Student: The target is a Rhodobacterales protein annotated as a twin-arginine translocation pathway signal: MTVSWVGQQAFGMALGATLLCANPVSAFVTAPCGPEFSPLTITEPWEESSRTFAEGAIRIFEIFIDPNVASGAALGILHPNAPGSDSYRTCTAIYAGDQFRYFAQAFVADATAVYDASVGLIITVPVAFADGNGPVMLRFAVNQATGVVRLL

The starting design is a 94-residue minibinder: SDNSVEEVLEFAKELMPDAKDEVEELFEELLEAKTKKEAKEVGRKLRILSVRQNKKGTKFLVALEFEDGNTMRLSFIDLNSGESASFSKSGIKN

Predicted starting complex, target first:
Amino acid sequence: MTVSWVGQQAFGMALGATLLCANPVSAFVTAPCGPEFSPLTITEPWEESSRTFAEGAIRIFEIFIDPNVASGAALGILHPNAPGSDSYRTCTAIYAGDQFRYFAQAFVADATAVYDASVGLIITVPVAFADGNGPVMLRFAVNQATGVVRLL
Amino acid sequence: SDNSVEEVLEFAKELMPDAKDEVEELFEELLEAKTKKEAKEVGRKLRILSVRQNKKGTKFLVALEFEDGNTMRLSFIDLNSGESASFSKSGIKN
Repeated sequence: MTVSWVGQQAFGMALGATLLCANPVSAFVTAPCGPEFSPLTITEPWEESSRTFAEGAIRIFEIFIDPNVASGAALGILHPNAPGSDSYRTCTAIYAGDQFRYFAQAFVADATAVYDASVGLIITVPVAFADGNGPVMLRFAVNQATGVVRLL
Repeated sequence: SDNSVEEVLEFAKELMPDAKDEVEELFEELLEAKTKKEAKEVGRKLRILSVRQNKKGTKFLVALEFEDGNTMRLSFIDLNSGESASFSKSGIKN
């Protein structure tokens, strides 16, 4: 019995090369709103940093944890909770990545929304990173019937 | 690496054409600032102006940061062109 499958070594090398060629994908993250989501951190001016949808049932807003950092923005979403929950409303946060990585800015005033019967209200928010690349479109769906925010 | 203050001021005024006078006043306040608290207040006001200008279709970033002990750096980045301008000021106390 020779070495188990010489083809595994060749496949392993090809797989390794494939993994080395893969570009990292920026993955937005949802989480419950943390304590940094407060009146103290809502981006000023408040009237420009928030938007409402679904007749006020859904609100989105930007926070900025420290006005003197390049990347301190996160998006907050106030939306109906799941049926039978103790509270009518809940807060879902979207971050630029895991470990609560922040955006440089979320352009809430430019947000758009489209209703889709299969997923709910689809909201698109332009966001930017501190590296100066142009805005990226953050897309998510709010399902008011389930109280779920899903990244698209 | 840094631009002159005058270059950054002109760049900022191009990015925020509806707020040129406020931008000039804030730059004067920043140049006179002696403490991080004073400089941070200018940074806060500049960010407010940037949020207002976003409605004009101009997308840009502004950041006032502290580096190397008592040095602040003010930066602007035009997200459409990728052009940027920045300057630093030393001697900022806690």

Where do they meet?

Tutor: The binder's third helix lies against target Glu44, Pro45, Glu62 and Phe64. Its first strand passes target Asn68 to Ala70 and Ala104, while its loops reach target Glu48, Phe107, Asp110 and Pro135. Every structure and binding outcome here is computed rather than measured.

Student: Take Lys40 to Asp and Val51 to Asn, in that helix. The old residues rest on target Asn68 and Pro45, respectively.

Tutor: This mutant is expected to be a weaker binder than the start. Asp40 hydrogen-bonds to target Asn68, and Asn51 to target Gln105 and the Glu44 backbone. However, binder Arg47 loses its salt bridge to target Glu62, which may offset those gains.

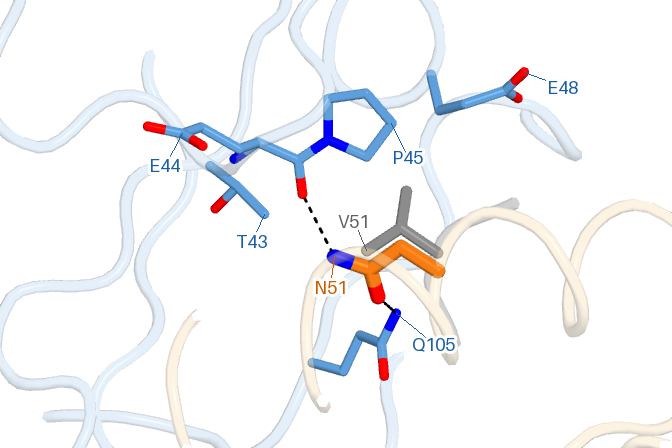
Val51 to Asn near target Glu44, Pro45 and Gln105, with the old side chain gray, the new orange and the target blue. Throughout, dashed lines are the polar contacts of just the one model drawn; the text follows the consensus of the predictions, so the two can differ.

Student: What about Lys40 to Asp with Lys59 to His and Ala63 to Asn? Lys59, in a loop, touches target Phe107 and Pro135 and pairs with Asp110. Ala63, on the strand, meets target Ala70.

Tutor: Expect a much weaker binder. No reliable complex emerges, so there are no contacts to explain why.

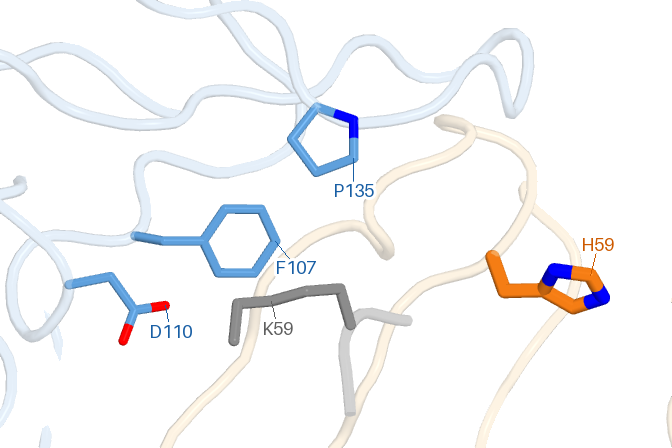
Lys59 to His, overlaid on the earlier pose, near target Phe107, Asp110 and Pro135.

Student: And Lys40 to Asp and Ala63 to Asn with Asp68 to Glu? That binder loop residue has no consistent target partner.

Tutor: This is expected to be a stronger binder, and all three mutations enter the running best. Asp40 and the binder's Leu64 backbone hydrogen-bond to target Asn68, while Asn63 stays against Ala70. Binder Arg47 loses a bond to the target's Ala104 backbone, and Glu68 finds no partner. A better hold on Asn68 may explain the gain.

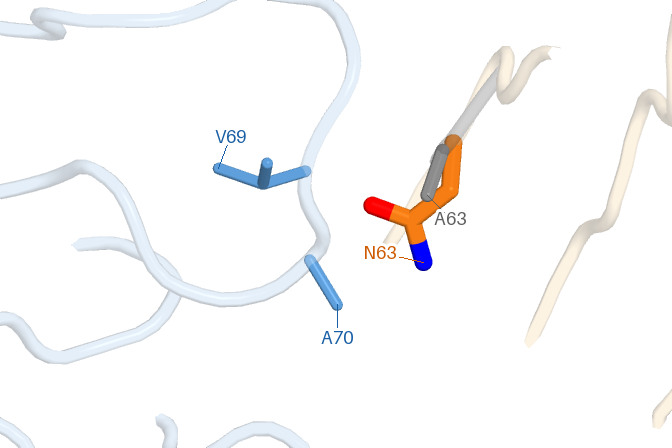
Ala63 to Asn beside target Val69 and Ala70.

Student: Next come Lys55 to Tyr, Leu61 to Glu and Glu65 to Asp. Loop residue Lys55 pairs with target Glu48 and touches Ala109. On the strand, Leu61 covers target Ala104 and Glu65 grazes Asn68 to Ala70.

Tutor: A much weaker binder is expected, with no dependable placement. Losing a salt bridge and putting charge against a nonpolar patch could both hurt.

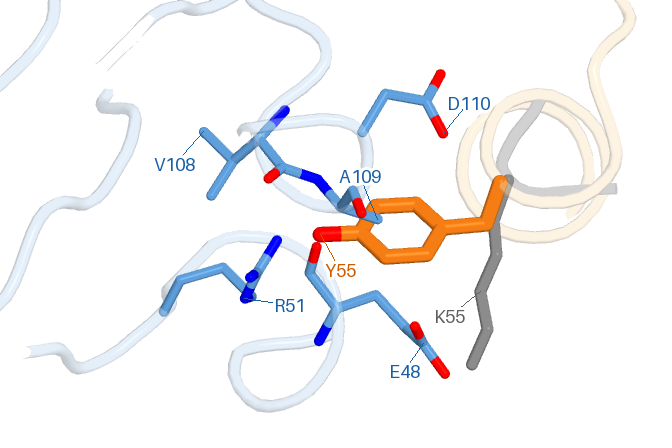
Lys55 to Tyr, overlaid on the earlier pose, near target Glu48, Ala109 and Asp110.

Student: How about Arg47 to Ile, Lys59 to Asn and Leu64 to Met? Arg47 contacts target Glu62 and Phe64, Lys59 contacts Phe107 and Asp110, and Leu64 has its backbone bond to Asn68.

Tutor: The prediction is a much weaker binder whose position is uncertain. Removing two positive charges that face an acidic surface is a plausible cause.

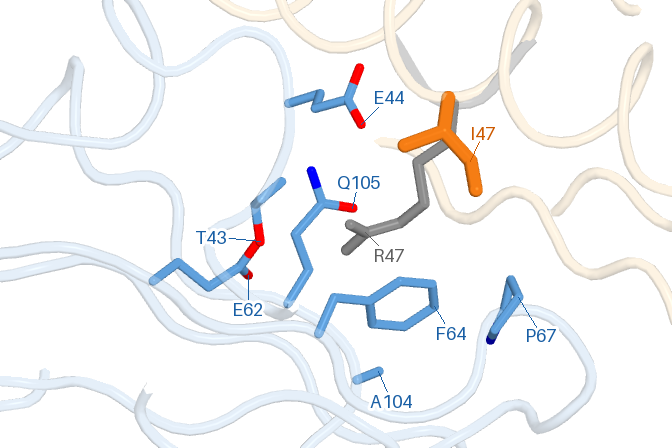
Arg47 to Ile, overlaid on the earlier pose, near target Glu62 and Phe64.

Student: Suppose we take Arg47 to Lys and Leu64 to Phe, plus Asn54 to Gly, a loop residue lying on target Phe107.

Tutor: That too is expected to be a much weaker binder, without a settled complex. Glycine may loosen the loop and give up the Phe107 contact, but its effect is not isolated.

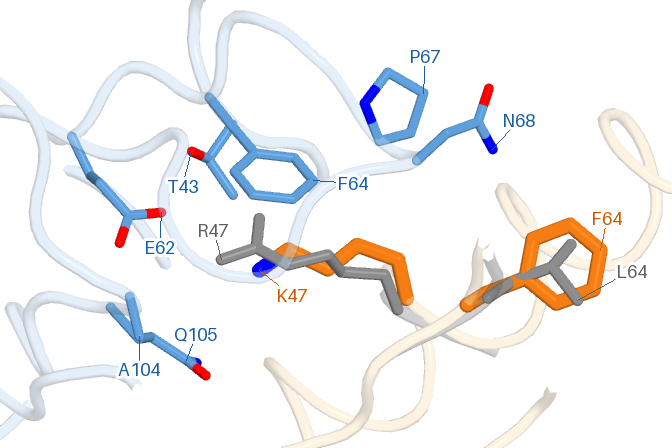
Arg47 to Lys and Leu64 to Phe, overlaid on the earlier pose, near target Phe64 and Asn68.

Student: What of Asp40 to Phe, Arg44 to Ser and Arg47 to Val? These helix residues bond to target Asn68, Glu44 and Glu62, respectively.

Tutor: They give what is expected to be a much weaker binder. No convincing arrangement appears, perhaps because three polar links go at once.

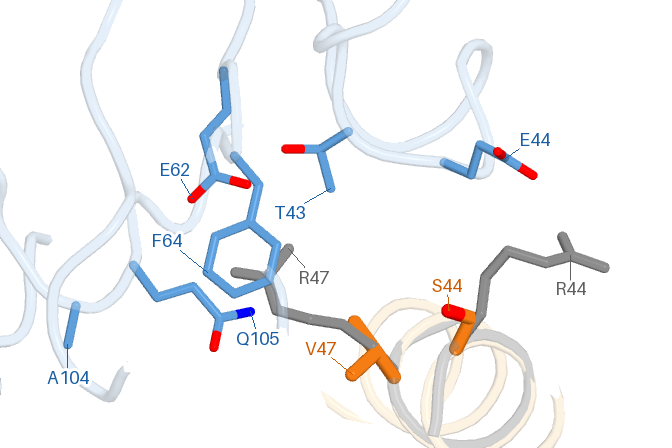
Arg47 to Val and Arg44 to Ser, overlaid on the earlier pose, near target Glu44, Glu62 and Phe64.

Student: Now Arg47 to Lys with Val51 to Asn, changing the contacts with target Glu62, Phe64 and Pro45?

Tutor: The pair is expected to make a much weaker binder. Asn51 bonds to target Gln105 and the Glu44 backbone, but Lys47 only brushes Ala104 and Gln105. Losing arginine's contacts probably costs too much in this setting.

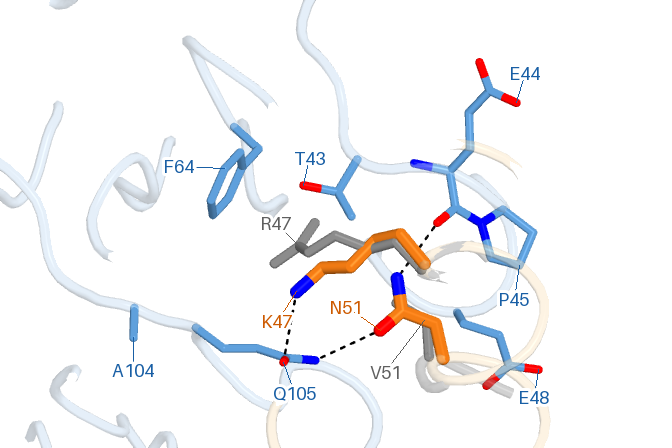
Val51 to Asn and Arg47 to Lys near target Glu44, Pro45, Phe64 and Gln105.

Student: And Val51 to Asn with Lys59 to His? Here valine touches target Pro45, and lysine touches Phe107 and Asp110.

Tutor: A stronger binder is expected, so both join the running best. Asn51 makes the same two bonds. His59 lies against target Phe107, Pro126 and Pro135 and hydrogen-bonds to Asp110, as do the backbones of binder Lys56 and Gly57. Binder Lys55 loses its packing on target Glu48. A ring that both packs and hydrogen-bonds seems to suit this patch, though each mutation also appeared in weaker mutants, so context matters.

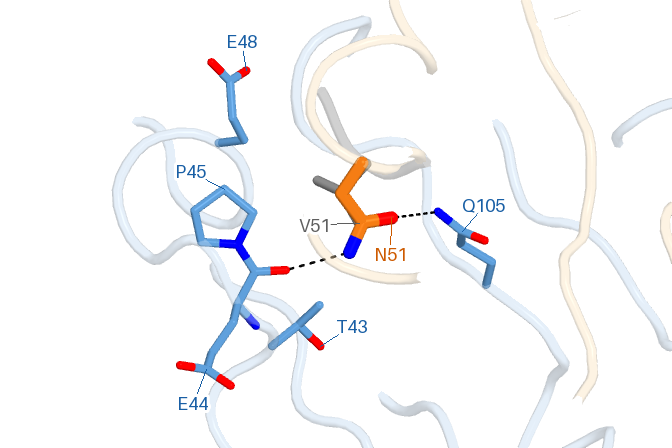
Val51 to Asn near target Glu44, Pro45 and Gln105.

Student: What about Arg47 to Lys with Glu65 to Thr? Arg47 now just rests on target Phe64, and Glu65 still skims Asn68 to Ala70.

Tutor: It is expected to be a comparable binder, and the running best stands. Lys47 hydrogen-bonds to target Gln105, while Thr65 grazes Asn68. With the Glu62 salt bridge already absent, arginine may have less to lose.

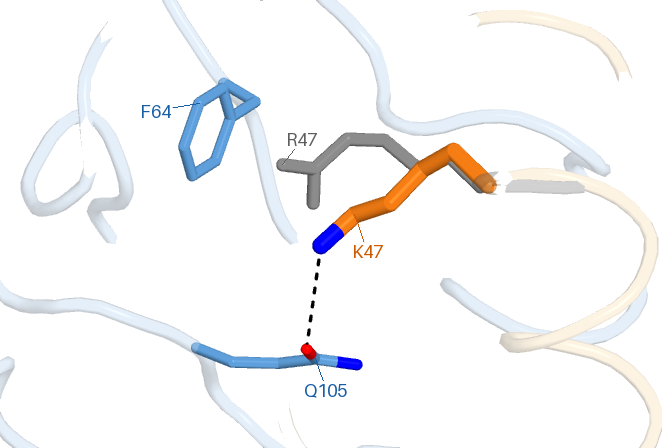
Arg47 to Lys near target Phe64 and Gln105.

Student: And those two plus Ser81 to Thr, in a loop with no regular target contact?

Tutor: Again, predicted binding is about unchanged. Lys47 only brushes target Gln105, Thr65 grazes Asn68, and Thr81 has no partner. A new bond from binder Lys36 to target Asn68 brings no evident benefit.

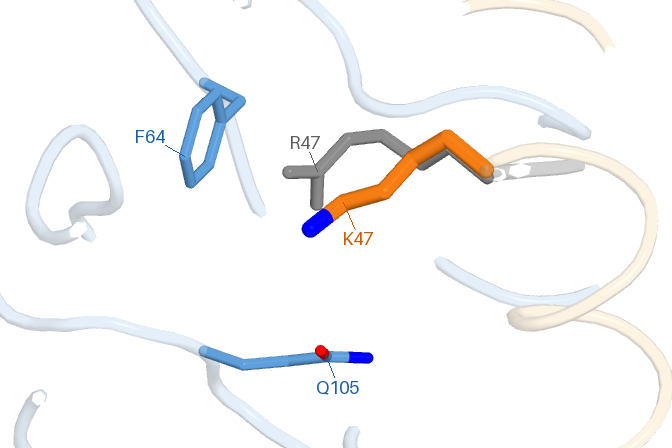
Arg47 to Lys beside target Phe64 and Gln105.

Student: Consider Arg44 to Thr and Phe60 to Glu. Arg44 pairs with target Glu44, while Phe60, on the strand, lightly touches target Gln105 and Phe107.

Tutor: This should be a much weaker binder, and the prediction cannot place it reliably. The salt bridge may matter, or Phe60 may support the binder's fold.

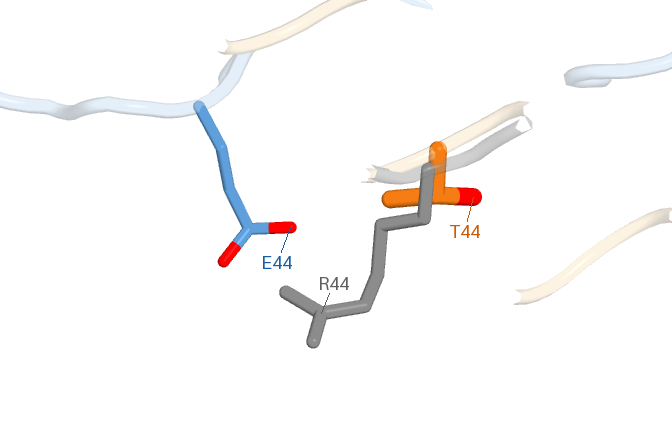
Arg44 to Thr, overlaid on the earlier pose, near target Glu44.

Student: What about Pro17 to Ser, Lys55 to Arg and Asn63 to Leu? Pro17, in a loop, has no lasting target contact. Lys55 meets target Glu48 and Ala109, and Asn63 meets Ala70.

Tutor: The result is expected to be a much weaker binder. Ser17 finds no partner, Arg55 keeps target Glu48 but leaves Ala109, and Leu63 stays on Ala70. Binder Gly57 loses its bond to target Asp110, although Arg47 regains target Glu62. A disturbed loop may contribute, but the contacts hardly explain so large a drop.

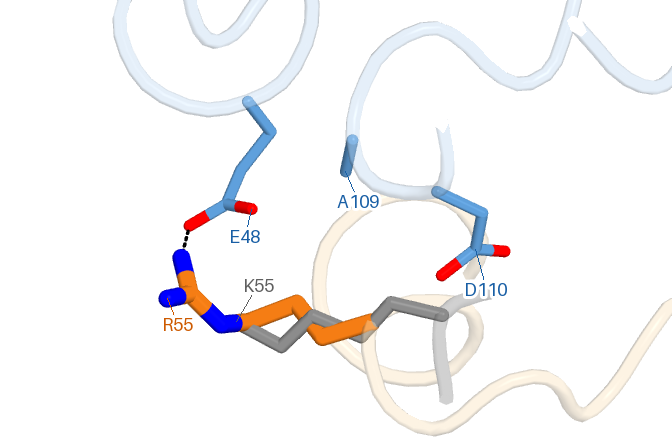
Lys55 to Arg near target Glu48, Ala109 and Asp110.

Student: And Asp40 to Asn with Phe60 to Val, changing the bond to target Asn68 and the light contacts with Gln105 and Phe107?

Tutor: Expect a much weaker binder, lacking a trustworthy complex. Both mutants that replace Phe60 fare poorly, hinting at a structural role, though neither changes it alone.

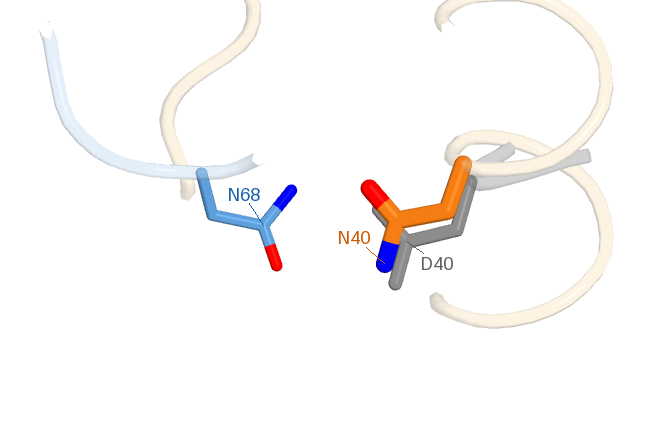
Asp40 to Asn, overlaid on the earlier pose, near target Asn68.

Student: Take Arg47 to Lys and Glu65 to Thr again, with Thr58 to Asn. Thr58 is a loop residue without a stable target contact.

Tutor: This one is expected to be a stronger binder, and all three are carried forward. Lys47 bonds to target Gln105, and Thr65 grazes Asn68. Since that pair alone changed little, Asn58 appears to make the difference. It has no steady partner, so contacts don't explain this; it might favor the loop shape beside target Asp110.

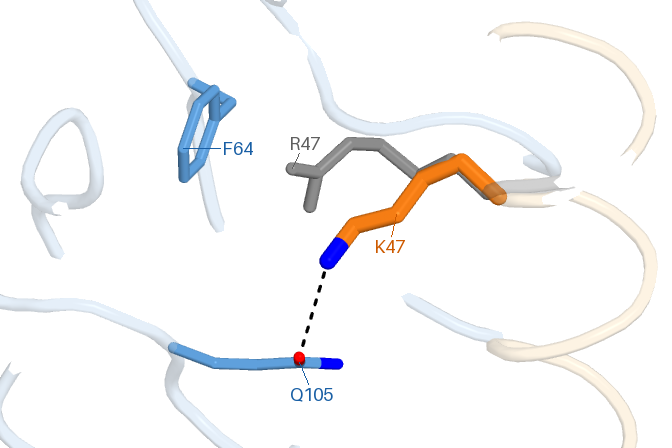
Arg47 to Lys near target Phe64 and Gln105.

Student: What about Asp40 to Ser, Lys56 to Arg and Asn63 to Arg? Asp40 bonds to target Asn68, the Lys56 backbone bonds to Asp110, and Asn63 touches Ala70.

Tutor: A weaker binder is expected. Those contacts survive, and Arg63 adds a bond to the target's Ala130 backbone. But binder His59 and Leu79 both leave target Pro135, and Leu79 leaves Gly132, suggesting that lost packing outweighs the new bond.

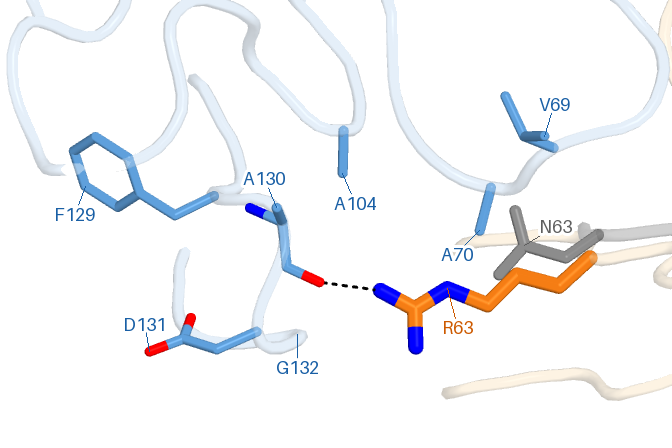
Asn63 to Arg near target Ala70, Ala130 and Gly132.

Student: Which design comes out best overall?

Tutor: The running best that gained Asn58, which is expected to be a much stronger binder than the start: SDNSVEEVLEFAKELMPDAKDEVEELFEELLEAKTKKEADEVGRKLKILSNRQNKKGNHFLVNLTFEEGNTMRLSFIDLNSGESASFSKSGIKN

It carries Asp40, Lys47, Asn51, Asn58, His59, Asn63, Thr65 and Glu68, and its interface is predicted with confidence.

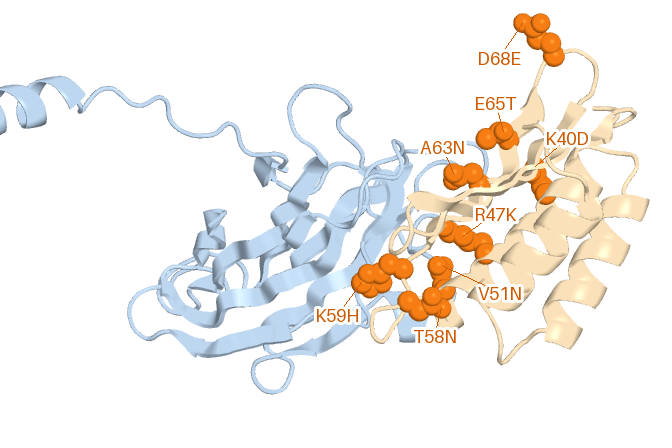
The final complex, with the target pale blue, the binder pale orange and side chains that differ from the start as orange spheres.

Student: So what does this target want?

Tutor: The predictions favor positive side chains at binder positions 44 and 55, facing target Glu44 and Glu48. They favor hydrogen-bonding partners too: Asp40 for target Asn68, Lys47 and Asn51 for Gln105, and His59 and the nearby loop backbone, with Asn at 58, for Asp110.

Packing comes from binder Ile48 on target Pro45, Leu61 on Ala104 and Ala128, Phe66 on Asn68, and Asn54, His59 and Leu79 around Phe107.

They disfavor mutants that strip those positive charges, make position 47 hydrophobic, put acid at 61, replace Phe60 or trade away packing on target Pro135. Those warnings all come from combined mutations, so blame on any single position remains an inference.